Target, an SMI1/KNR4 family protein from Paenibacillus: MYHSLQARLEQYPYSHTQNAASPEWIAEAEQELGYRLPDSYVWWLTHYGSLFFNRQDGVYSLAPPDFREDAIDDLLYNHRLDAEADWIPDGRLYIYRPDEDEGYYWDVSAPVHEPGIAVEYPIMRVDMLDGSEDVYARSFAEFVEQMLTVRGY
Starting binder, a 79-residue helical minibinder: MTYEEEIISLFEKFDEVIPAIVPRFAGLSEELFRKMFEYEFKRFLRREGFTDFEIARYFKDPEFKELLEALVDKYRRKR

Predicted structure:
Amino acid sequence: MYHSLQARLEQYPYSHTQNAASPEWIAEAEQELGYRLPDSYVWWLTHYGSLFFNRQDGVYSLAPPDFREDAIDDLLYNHRLDAEADWIPDGRLYIYRPDEDEGYYWDVSAPVHEPGIAVEYPIMRVDMLDGSEDVYARSFAEFVEQMLTVRGY
Amino acid sequence: MTYEEEIISLFEKFDEVIPAIVPRFAGLSEELFRKMFEYEFKRFLRREGFTDFEIARYFKDPEFKELLEALVDKYRRKR
Repeated sequence: MYHSLQARLEQYPYSHTQNAASPEWIAEAEQELGYRLPDSYVWWLTHYGSLFFNRQDGVYSLAPPDFREDAIDDLLYNHRLDAEADWIPDGRLYIYRPDEDEGYYWDVSAPVHEPGIAVEYPIMRVDMLDGSEDVYARSFAEFVEQMLTVRGY
Repeated sequence: MTYEEEIISLFEKFDEVIPAIVPRFAGLSEELFRKMFEYEFKRFLRREGFTDFEIARYFKDPEFKELLEALVDKYRRKR
């Protein structure tokens, strides 16, 4: 289904498969969140689950539940901290925070649904210095493709 | 470098970066302040080249935990 993206990820040195998430962890995450994770993200989680565009910060993924709070790039760990701190508006789920200057989140209030296909959400980029936001990508797959493109992959 | 010297060096380096971050924790409960402080230290260690496994091991080491408590207390009192 994601053959082109898969080929690009296979060439990218900081994409790994040993942390692929189980379907059970994904189902538990959706139950906690109260909504479905996007189709392209679920594909990526189950085939890879580890992706870095800089040395220290990975795209958020799902660690085994036992290690969730030991994995700083865990989607639910970050979600729980954001929720407890009450720092972000409802309807936003962060997926990548490469530094203090920018962040990327799904706008889960604006899903795209098709019959028989999982949902996708637009990904917003936030400039943390001035609070400005723009649509960076229309799906998780497109987000990854754009990040790879700017790095020559 | 000895293990003790490595730990001290990591805490000195983190003490240089954390002051710019701590103001964002204003108004958080003491428990959440600690959680956010620890989260940022884990991010710092990742940048220093440690794996999540190595970081988890540091956070279970009693000597590391003693130094961490002292540093958290230092910045809690400053806010």

Everything here is computed: the structures are models, and the outcomes are predictions of binding taken from a model's own confidence in the interface, not measurements.

The site on the target mixes greasy and acidic surface. Trp87, Leu81, Ala85, Tyr77 and Ile72 offer hydrophobic contact, while Glu84, Glu100, Asp57 and Asp73 supply negative charge around them. The starting binder answers with helix 2, where Met36 and Tyr39 cover the greasy patch and Lys35, Arg43 and Arg46 pair with acids. Helix 1 adds Arg24, which pairs with Glu100, and Phe25, which sits on Trp87. Leu28, in the loop between these helices, rests on Ala85 and Trp87. Helix 3 contributes little beyond Ala56, against Asp70.

The first mutant carries leucine in place of Phe25 and tyrosine in place of Lys35. In the starting binder, Phe25 packs against the target's Trp87, and Lys35 forms a salt bridge with its Glu84. In comparison to the best design so far, here the starting binder, this mutant shows a large predicted loss of affinity for the target, and it is set aside. The model settles on no trustworthy pose, so there are no new contacts to read. Tyrosine cannot replace lysine's charge opposite Glu84, which may be part of the trouble, but the two mutations are not separated.

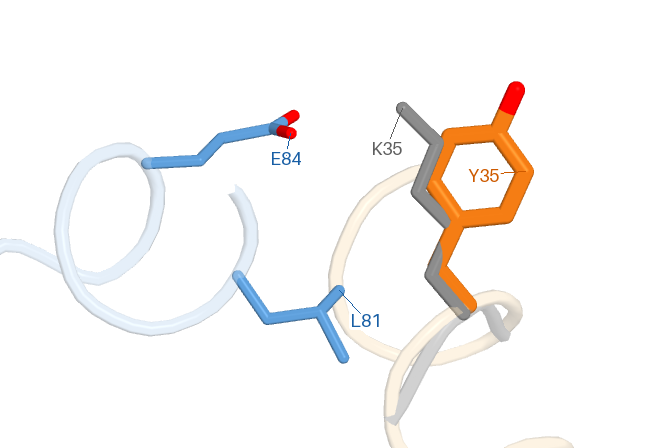
Tyrosine in place of Lys35, laid onto the earlier design's pose, with the old side chain in gray, the new one in orange and the target's Leu81 and Glu84 in blue. These views use one predicted model apiece and draw its polar contacts as dashes; some don't hold up in repeat predictions, and the text doesn't count them.

Next come isoleucine in place of Leu28 and asparagine in place of Lys42. Leu28 lies on the target's Ala85 and Trp87; Lys42, on helix 2, hydrogen-bonds to the backbone of Glu69 and packs on Ile72. The pair is likely a serious setback by the model's reckoning, and the starting binder stays in place. Again the pose is too uncertain to interpret. Asparagine is shorter than lysine and uncharged, so it probably cannot do the same job, though the loop mutation may share the blame.

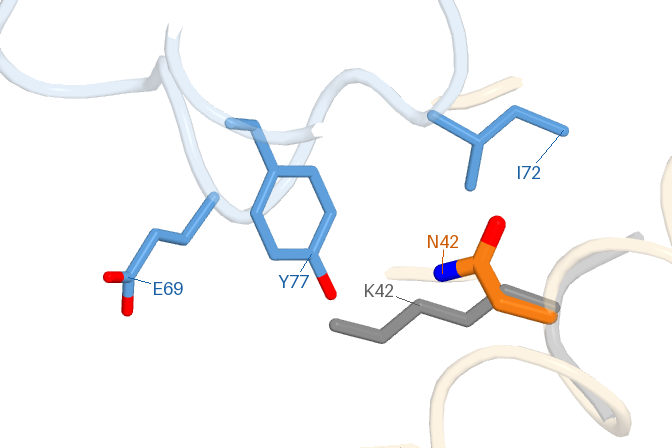
Asparagine in place of Lys42, laid onto the earlier design's pose, with the target's Glu69, Ile72 and Tyr77.

The following mutant has histidine in place of Leu32 and glycine in place of Ala56. Leu32, on helix 2, packs on the target's Glu84 and Ala85, and Ala56, on helix 3, touches Asp70. So, the double mutant versus the best design so far: the mutant is predicted to bind much more weakly, and neither mutation is kept. No reliable pose emerges. Glycine tends to loosen helices, which may contribute, but the result belongs to the pair.

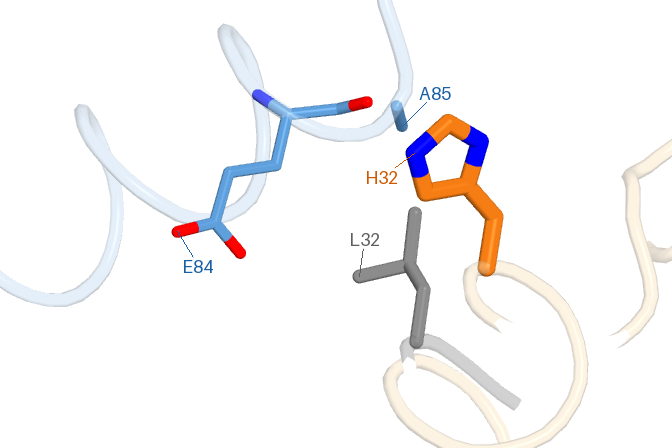
Histidine in place of Leu32, with the target's Glu84 and Ala85.

Position 32 comes up again, now with alanine in place of Leu32, together with tyrosine in place of Phe53. Leu32 still covers Glu84 and Ala85, while Phe53, on helix 3, has no lasting contact with the target. Introduced into the binder, the two mutations give a predicted affinity that is improved, and this mutant becomes the best design so far. Ala32 keeps only Glu84, and Tyr53 just grazes Phe67. Elsewhere, Lys42 gains a hydrogen bond to Tyr77, and Asp52 reaches Ile72, while Tyr39 and Arg43 each give up some contacts. A smaller side chain beside charged Glu84 may suit helix 2 better, but nothing separates its share from that of Tyr53.

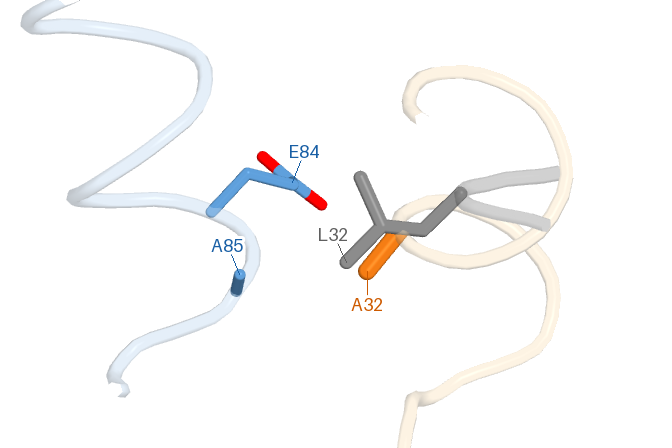
Alanine in place of Leu32, with the target's Glu84 and Ala85.

On that background, isoleucine goes in place of Arg47, a helix 2 residue that packs on the target's Gln56. In comparison to the best design so far, the mutant shows a large predicted loss of affinity for the target, so Arg47 stays. The model offers no dependable pose. Isoleucine gives up both charge and polarity next to polar Gln56 and near acidic Asp57, a likely reason for the drop.

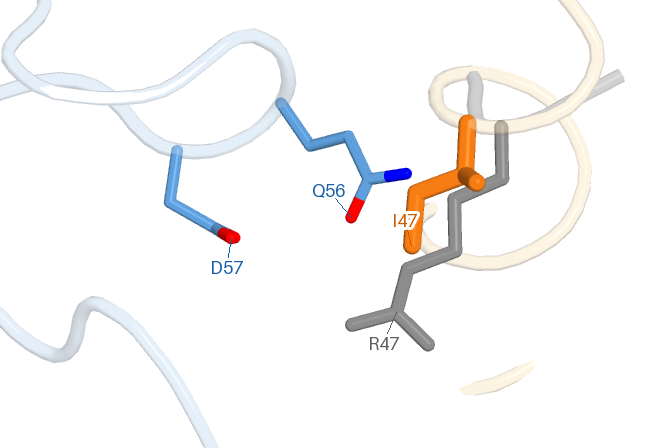
Isoleucine in place of Arg47, laid onto the earlier design's pose, with the target's Gln56 and Asp57.

Glutamate in place of Tyr53 is a single mutation at a residue that only grazes the target's Phe67. It is likely a major setback, the model suggests, and Tyr53 is retained. The binder takes up a different pose, in which Glu53 has no lasting contact. A negative charge is a poor partner for an aromatic ring and for a surface this acidic, which may be why the original arrangement is lost.

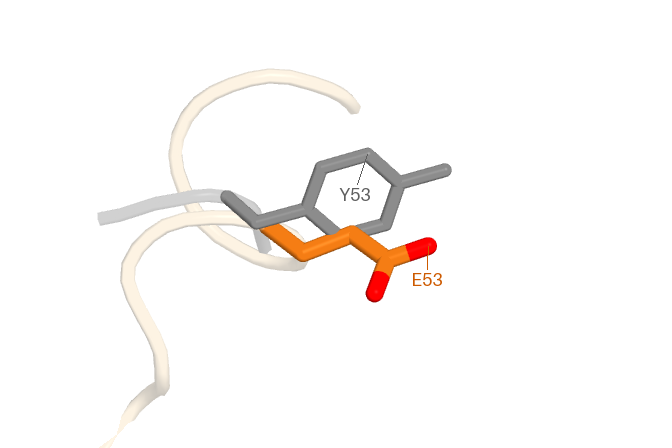
Glutamate in place of Tyr53, with the old binder laid onto the new pose and no target residue close enough to be drawn.

The next mutant combines glutamate in place of Ala20 with phenylalanine in place of Tyr39. Ala20, on helix 1, makes no steady contact with the target; Tyr39, in the middle of helix 2, packs on Tyr77 and Leu81 and hydrogen-bonds to Asn78. So, this mutant versus the best design so far: the mutant is predicted to bind tighter, and both mutations are carried forward. Phe39 loses the hydrogen bond but now packs on Ile72 as well as Tyr77 and Leu81, and Arg43 also returns to Ile72. Asp52 lets go of Ile72. Losing a hydroxyl probably suits this greasy pocket, although Glu20, which still touches nothing steadily, cannot be ruled out as a contributor.

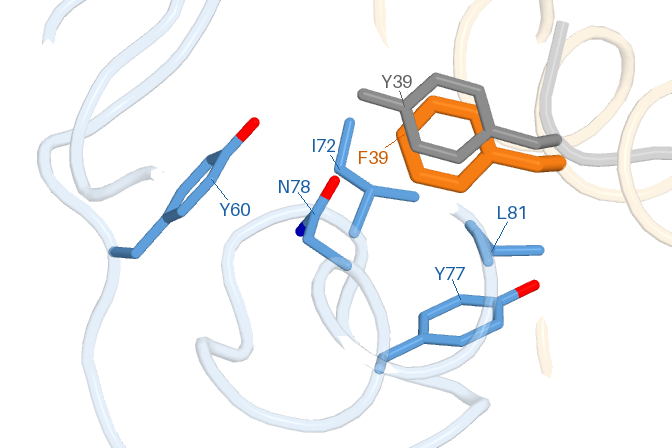
Phenylalanine in place of Tyr39, with the target's Tyr60, Ile72, Tyr77, Asn78 and Leu81.

Glutamine then replaces both Lys42 and Ala56. Lys42 hydrogen-bonds to the backbone of the target's Glu69 and to Tyr77 and packs on Ile72; Ala56 sits against Asp70. Introduced into the binder, the two glutamines give a predicted affinity that is badly compromised, and the mutant is dropped. There is no pose firm enough to show what replaces the old contacts. Glutamine is polar but lacks lysine's charge, a plausible weakness on an acidic surface, while the larger side chain at position 56 remains a second suspect.

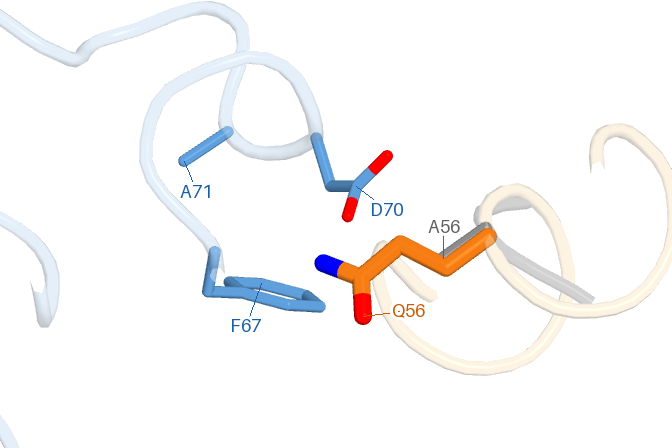
Glutamine in place of Ala56, laid onto the earlier design's pose, with the target's Phe67, Asp70 and Ala71.

Another pair puts tyrosine in place of Arg46 and tryptophan in place of Ala56. Arg46, on helix 2, forms a salt bridge with the target's Asp73, hydrogen-bonds to the backbone of Gln56 and packs on Ile72; Ala56 again rests on Asp70. In comparison to the best design so far, the mutant shows a large predicted loss of affinity for the target, and the best design is unchanged. Its pose is left unresolved. Tyrosine cannot supply the positive charge that faces Asp73, which probably hurts, but the bulky tryptophan arrives at the same time.

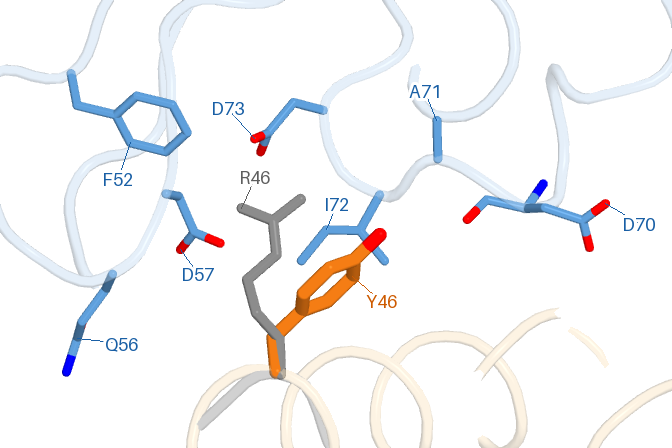
Tyrosine in place of Arg46, laid onto the earlier design's pose, with the target's Phe52, Gln56, Asp57, Asp70, Ala71, Ile72 and Asp73.

Alanine in place of Arg24 is paired with leucine in place of Ala56. In the current model Arg24, on helix 1, makes only slight contact with the target's Trp87, and Ala56 packs on Asp70. The pair is likely a setback, a plain one rather than a collapse in the prediction, and it is not kept. Ala24 still brushes Trp87 and Leu56 still packs on Asp70, but Asp52 loses Phe67. Those contacts do not clearly explain the drop; the lost positive charge at position 24 may matter.

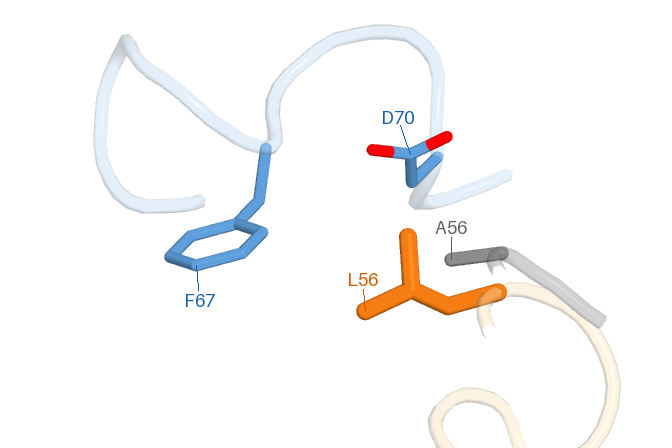
Leucine in place of Ala56, with the target's Phe67 and Asp70.

Threonine in place of Phe39 tests the center of helix 2 alone. Phe39 packs on the target's Ile72, Tyr77 and Leu81. So, the threonine mutant versus the best design so far: the mutant is predicted to bind far more weakly, and Phe39 stays. Thr39 hydrogen-bonds to Tyr77 and still touches it and Leu81, but Ile72 is lost. Lys35 and Arg46 pick up contacts, while Lys42 loses its hydrogen bond to Tyr77. A small, partly polar side chain probably fills this greasy spot poorly.

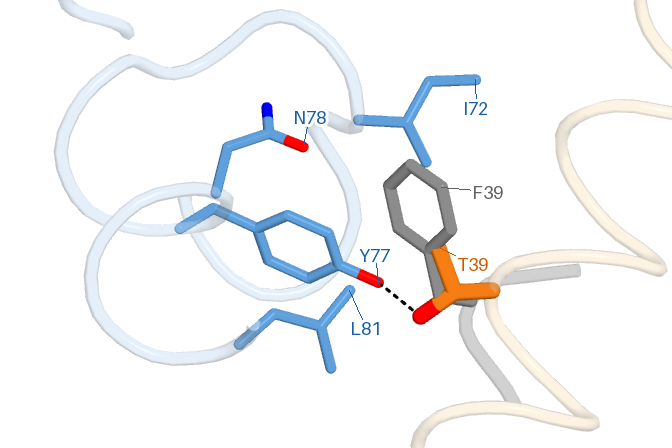
Threonine in place of Phe39, with the target's Ile72, Tyr77, Asn78 and Leu81.

Arginine in place of Lys42 keeps the positive charge where lysine bonds to the backbone of the target's Glu69 and to Tyr77 while packing on Ile72. Introduced into the binder, it gives a predicted affinity that is severely compromised, and lysine is retained. The whole pose changes, and Arg42 packs on Asp70 instead. Charge alone is evidently not enough in the model; arginine's larger head may not fit where lysine does.

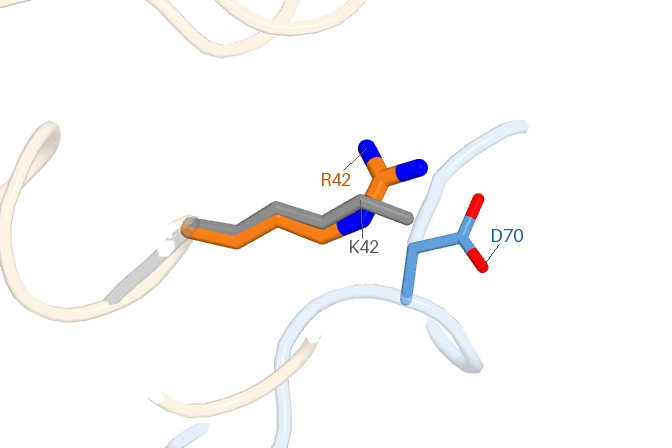
Arginine in place of Lys42, with the old binder laid onto the new pose and the target's Asp70.

Methionine in place of Arg46 is tried by itself. The arginine pairs with the target's Asp73, hydrogen-bonds to the backbone of Gln56 and packs on Ile72. In comparison to the best design so far, the mutant shows a large predicted loss of affinity for the target, so the arginine remains. The pose shifts, and Met46 packs on Phe52. That greasy contact apparently does not make up for the missing charge.

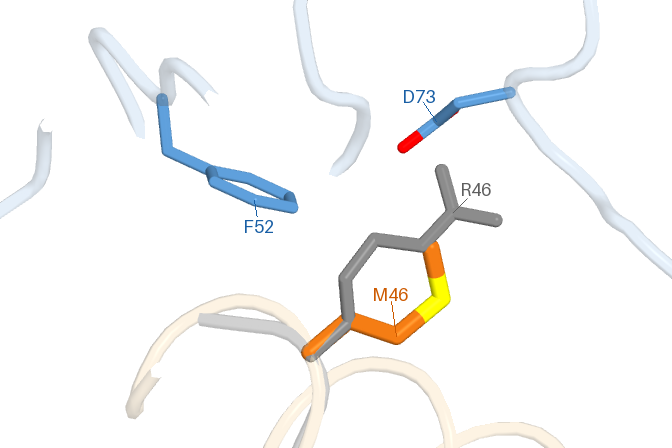
Methionine in place of Arg46, with the old binder laid onto the new pose and the target's Phe52 and Asp73.

Leucine in place of Phe39 comes with lysine in place of Tyr53. Phe39 covers the target's Ile72, Tyr77 and Leu81, and Tyr53 now packs on Phe67. The combination is likely a severe setback in the model's view, and both aromatics stay. Leu39 keeps only Leu81, and Lys53 barely reaches Phe67. Losing two aromatic side chains at once probably weakens the greasy contacts, but the share of each is unknown.

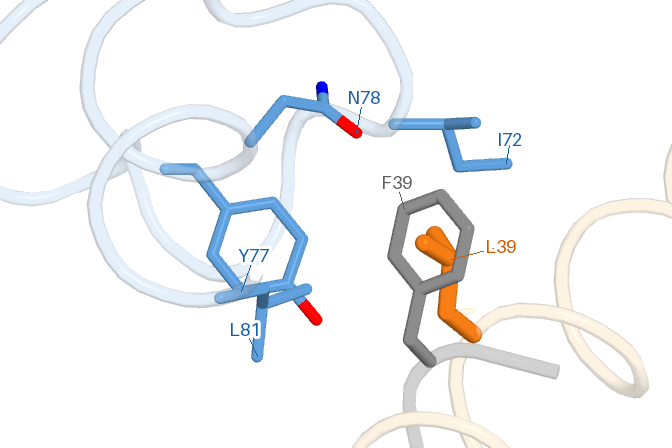
Leucine in place of Phe39, with the target's Ile72, Tyr77, Asn78 and Leu81.

A close relative has methionine in place of Phe39 and, again, lysine in place of Tyr53. The residues being replaced make the same contacts as before: Phe39 with Ile72, Tyr77 and Leu81, and Tyr53 with Phe67. So, this mutant versus the best design so far: the mutant is predicted to bind much more weakly, and it goes no further. Met39 retains all three of phenylalanine's partners, whereas Lys53 has no steady contact. Contacts at position 39 therefore do not explain the loss; the missing aromatic ring at position 53 may.

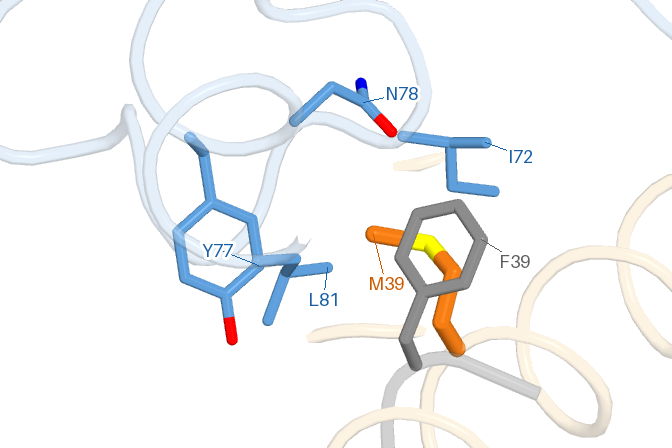
Methionine in place of Phe39, with the target's Ile72, Tyr77, Asn78 and Leu81.

Tyrosine in place of Asp52 changes helix 3 next to Tyr53. Asp52 packs on the target's Phe67, with acidic Asp70 nearby. Introduced into the binder, the mutation gives a predicted affinity that is improved, and the mutant becomes the best design so far. Tyr52 packs on Pro64, Phe67, Asp70 and Ala71, and Lys42 adds packing on Tyr77. Trading a negative charge for a large aromatic side chain likely helps twice, easing repulsion and covering more surface.

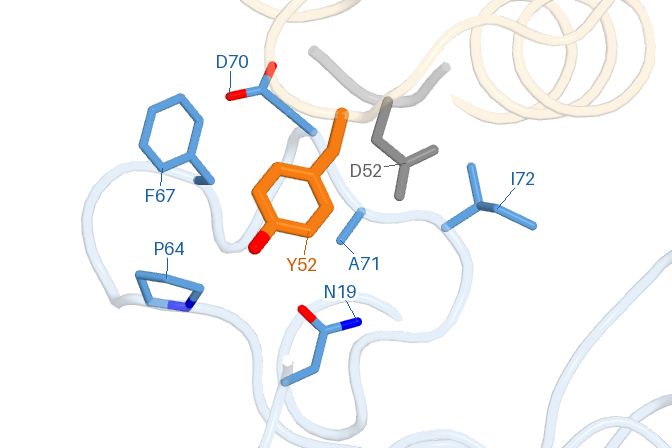
Tyrosine in place of Asp52, with the target's Asn19, Pro64, Phe67, Asp70, Ala71 and Ile72.

Lysine in place of Arg24 is a conservative swap on helix 1, where the arginine now packs on the target's Glu100 and forms a salt bridge with it. In comparison to the best design so far, the mutant shows essentially no change in predicted affinity for the target, and the arginine is kept. Lys24 preserves the salt bridge but not the packing. The retained positive charge probably accounts for the similar result.

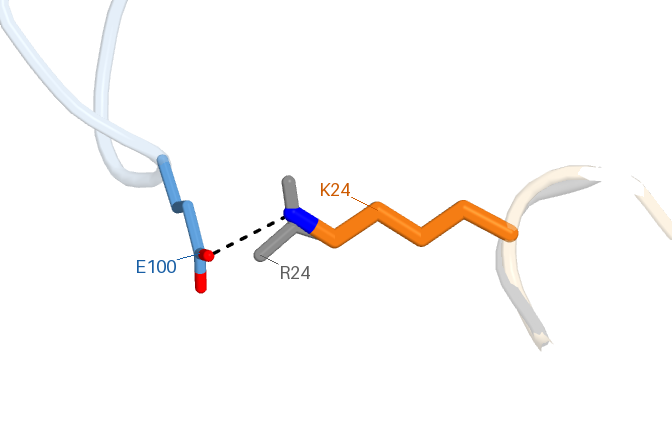
Lysine in place of Arg24, with the target's Glu100.

The overall best is therefore the mutant with tyrosine at position 52, which also carries Glu20, Ala32, Phe39 and Tyr53. It is predicted to bind far better than the starting binder, with a confidently modelled interface.

Final binder: MTYEEEIISLFEKFDEVIPEIVPRFAGLSEEAFRKMFEFEFKRFLRREGFTYYEIARYFKDPEFKELLEALVDKYRRKR

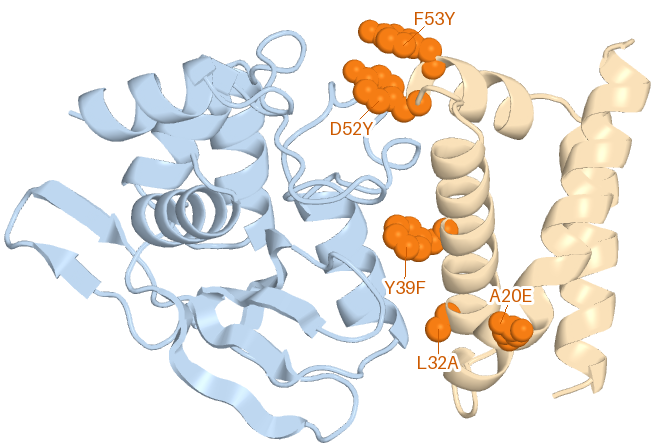
The whole final complex, with the target in pale blue, the binder in pale orange and the side chains that differ from the start as orange spheres.

What this target wants, as far as the predictions show, is a greasy, aromatic core framed by positive charge. Position 39 favors phenylalanine against Ile72, Tyr77 and Leu81; threonine alone does badly there, while leucine and methionine were tried only alongside a change at 53. On helix 3, tyrosines at 52 and 53 suit the surface around Phe67. Glutamate at 53 is strongly disfavored, and lysine there appears only in failing pairs.

Around that core, the predictions favor arginine at 46 and 47, near Asp73, Asp57 and Gln56, and either arginine or lysine at 24, facing Glu100. Position 42 is more exacting: lysine is favored, and even arginine fares far worse. Small alanine sits in the best design at 32 and 56, but every test at those positions came with a second mutation, so that preference is tentative. The changes to avoid are uncharged replacements for the arginines at 46 and 47, and added negative charge facing the target's acids.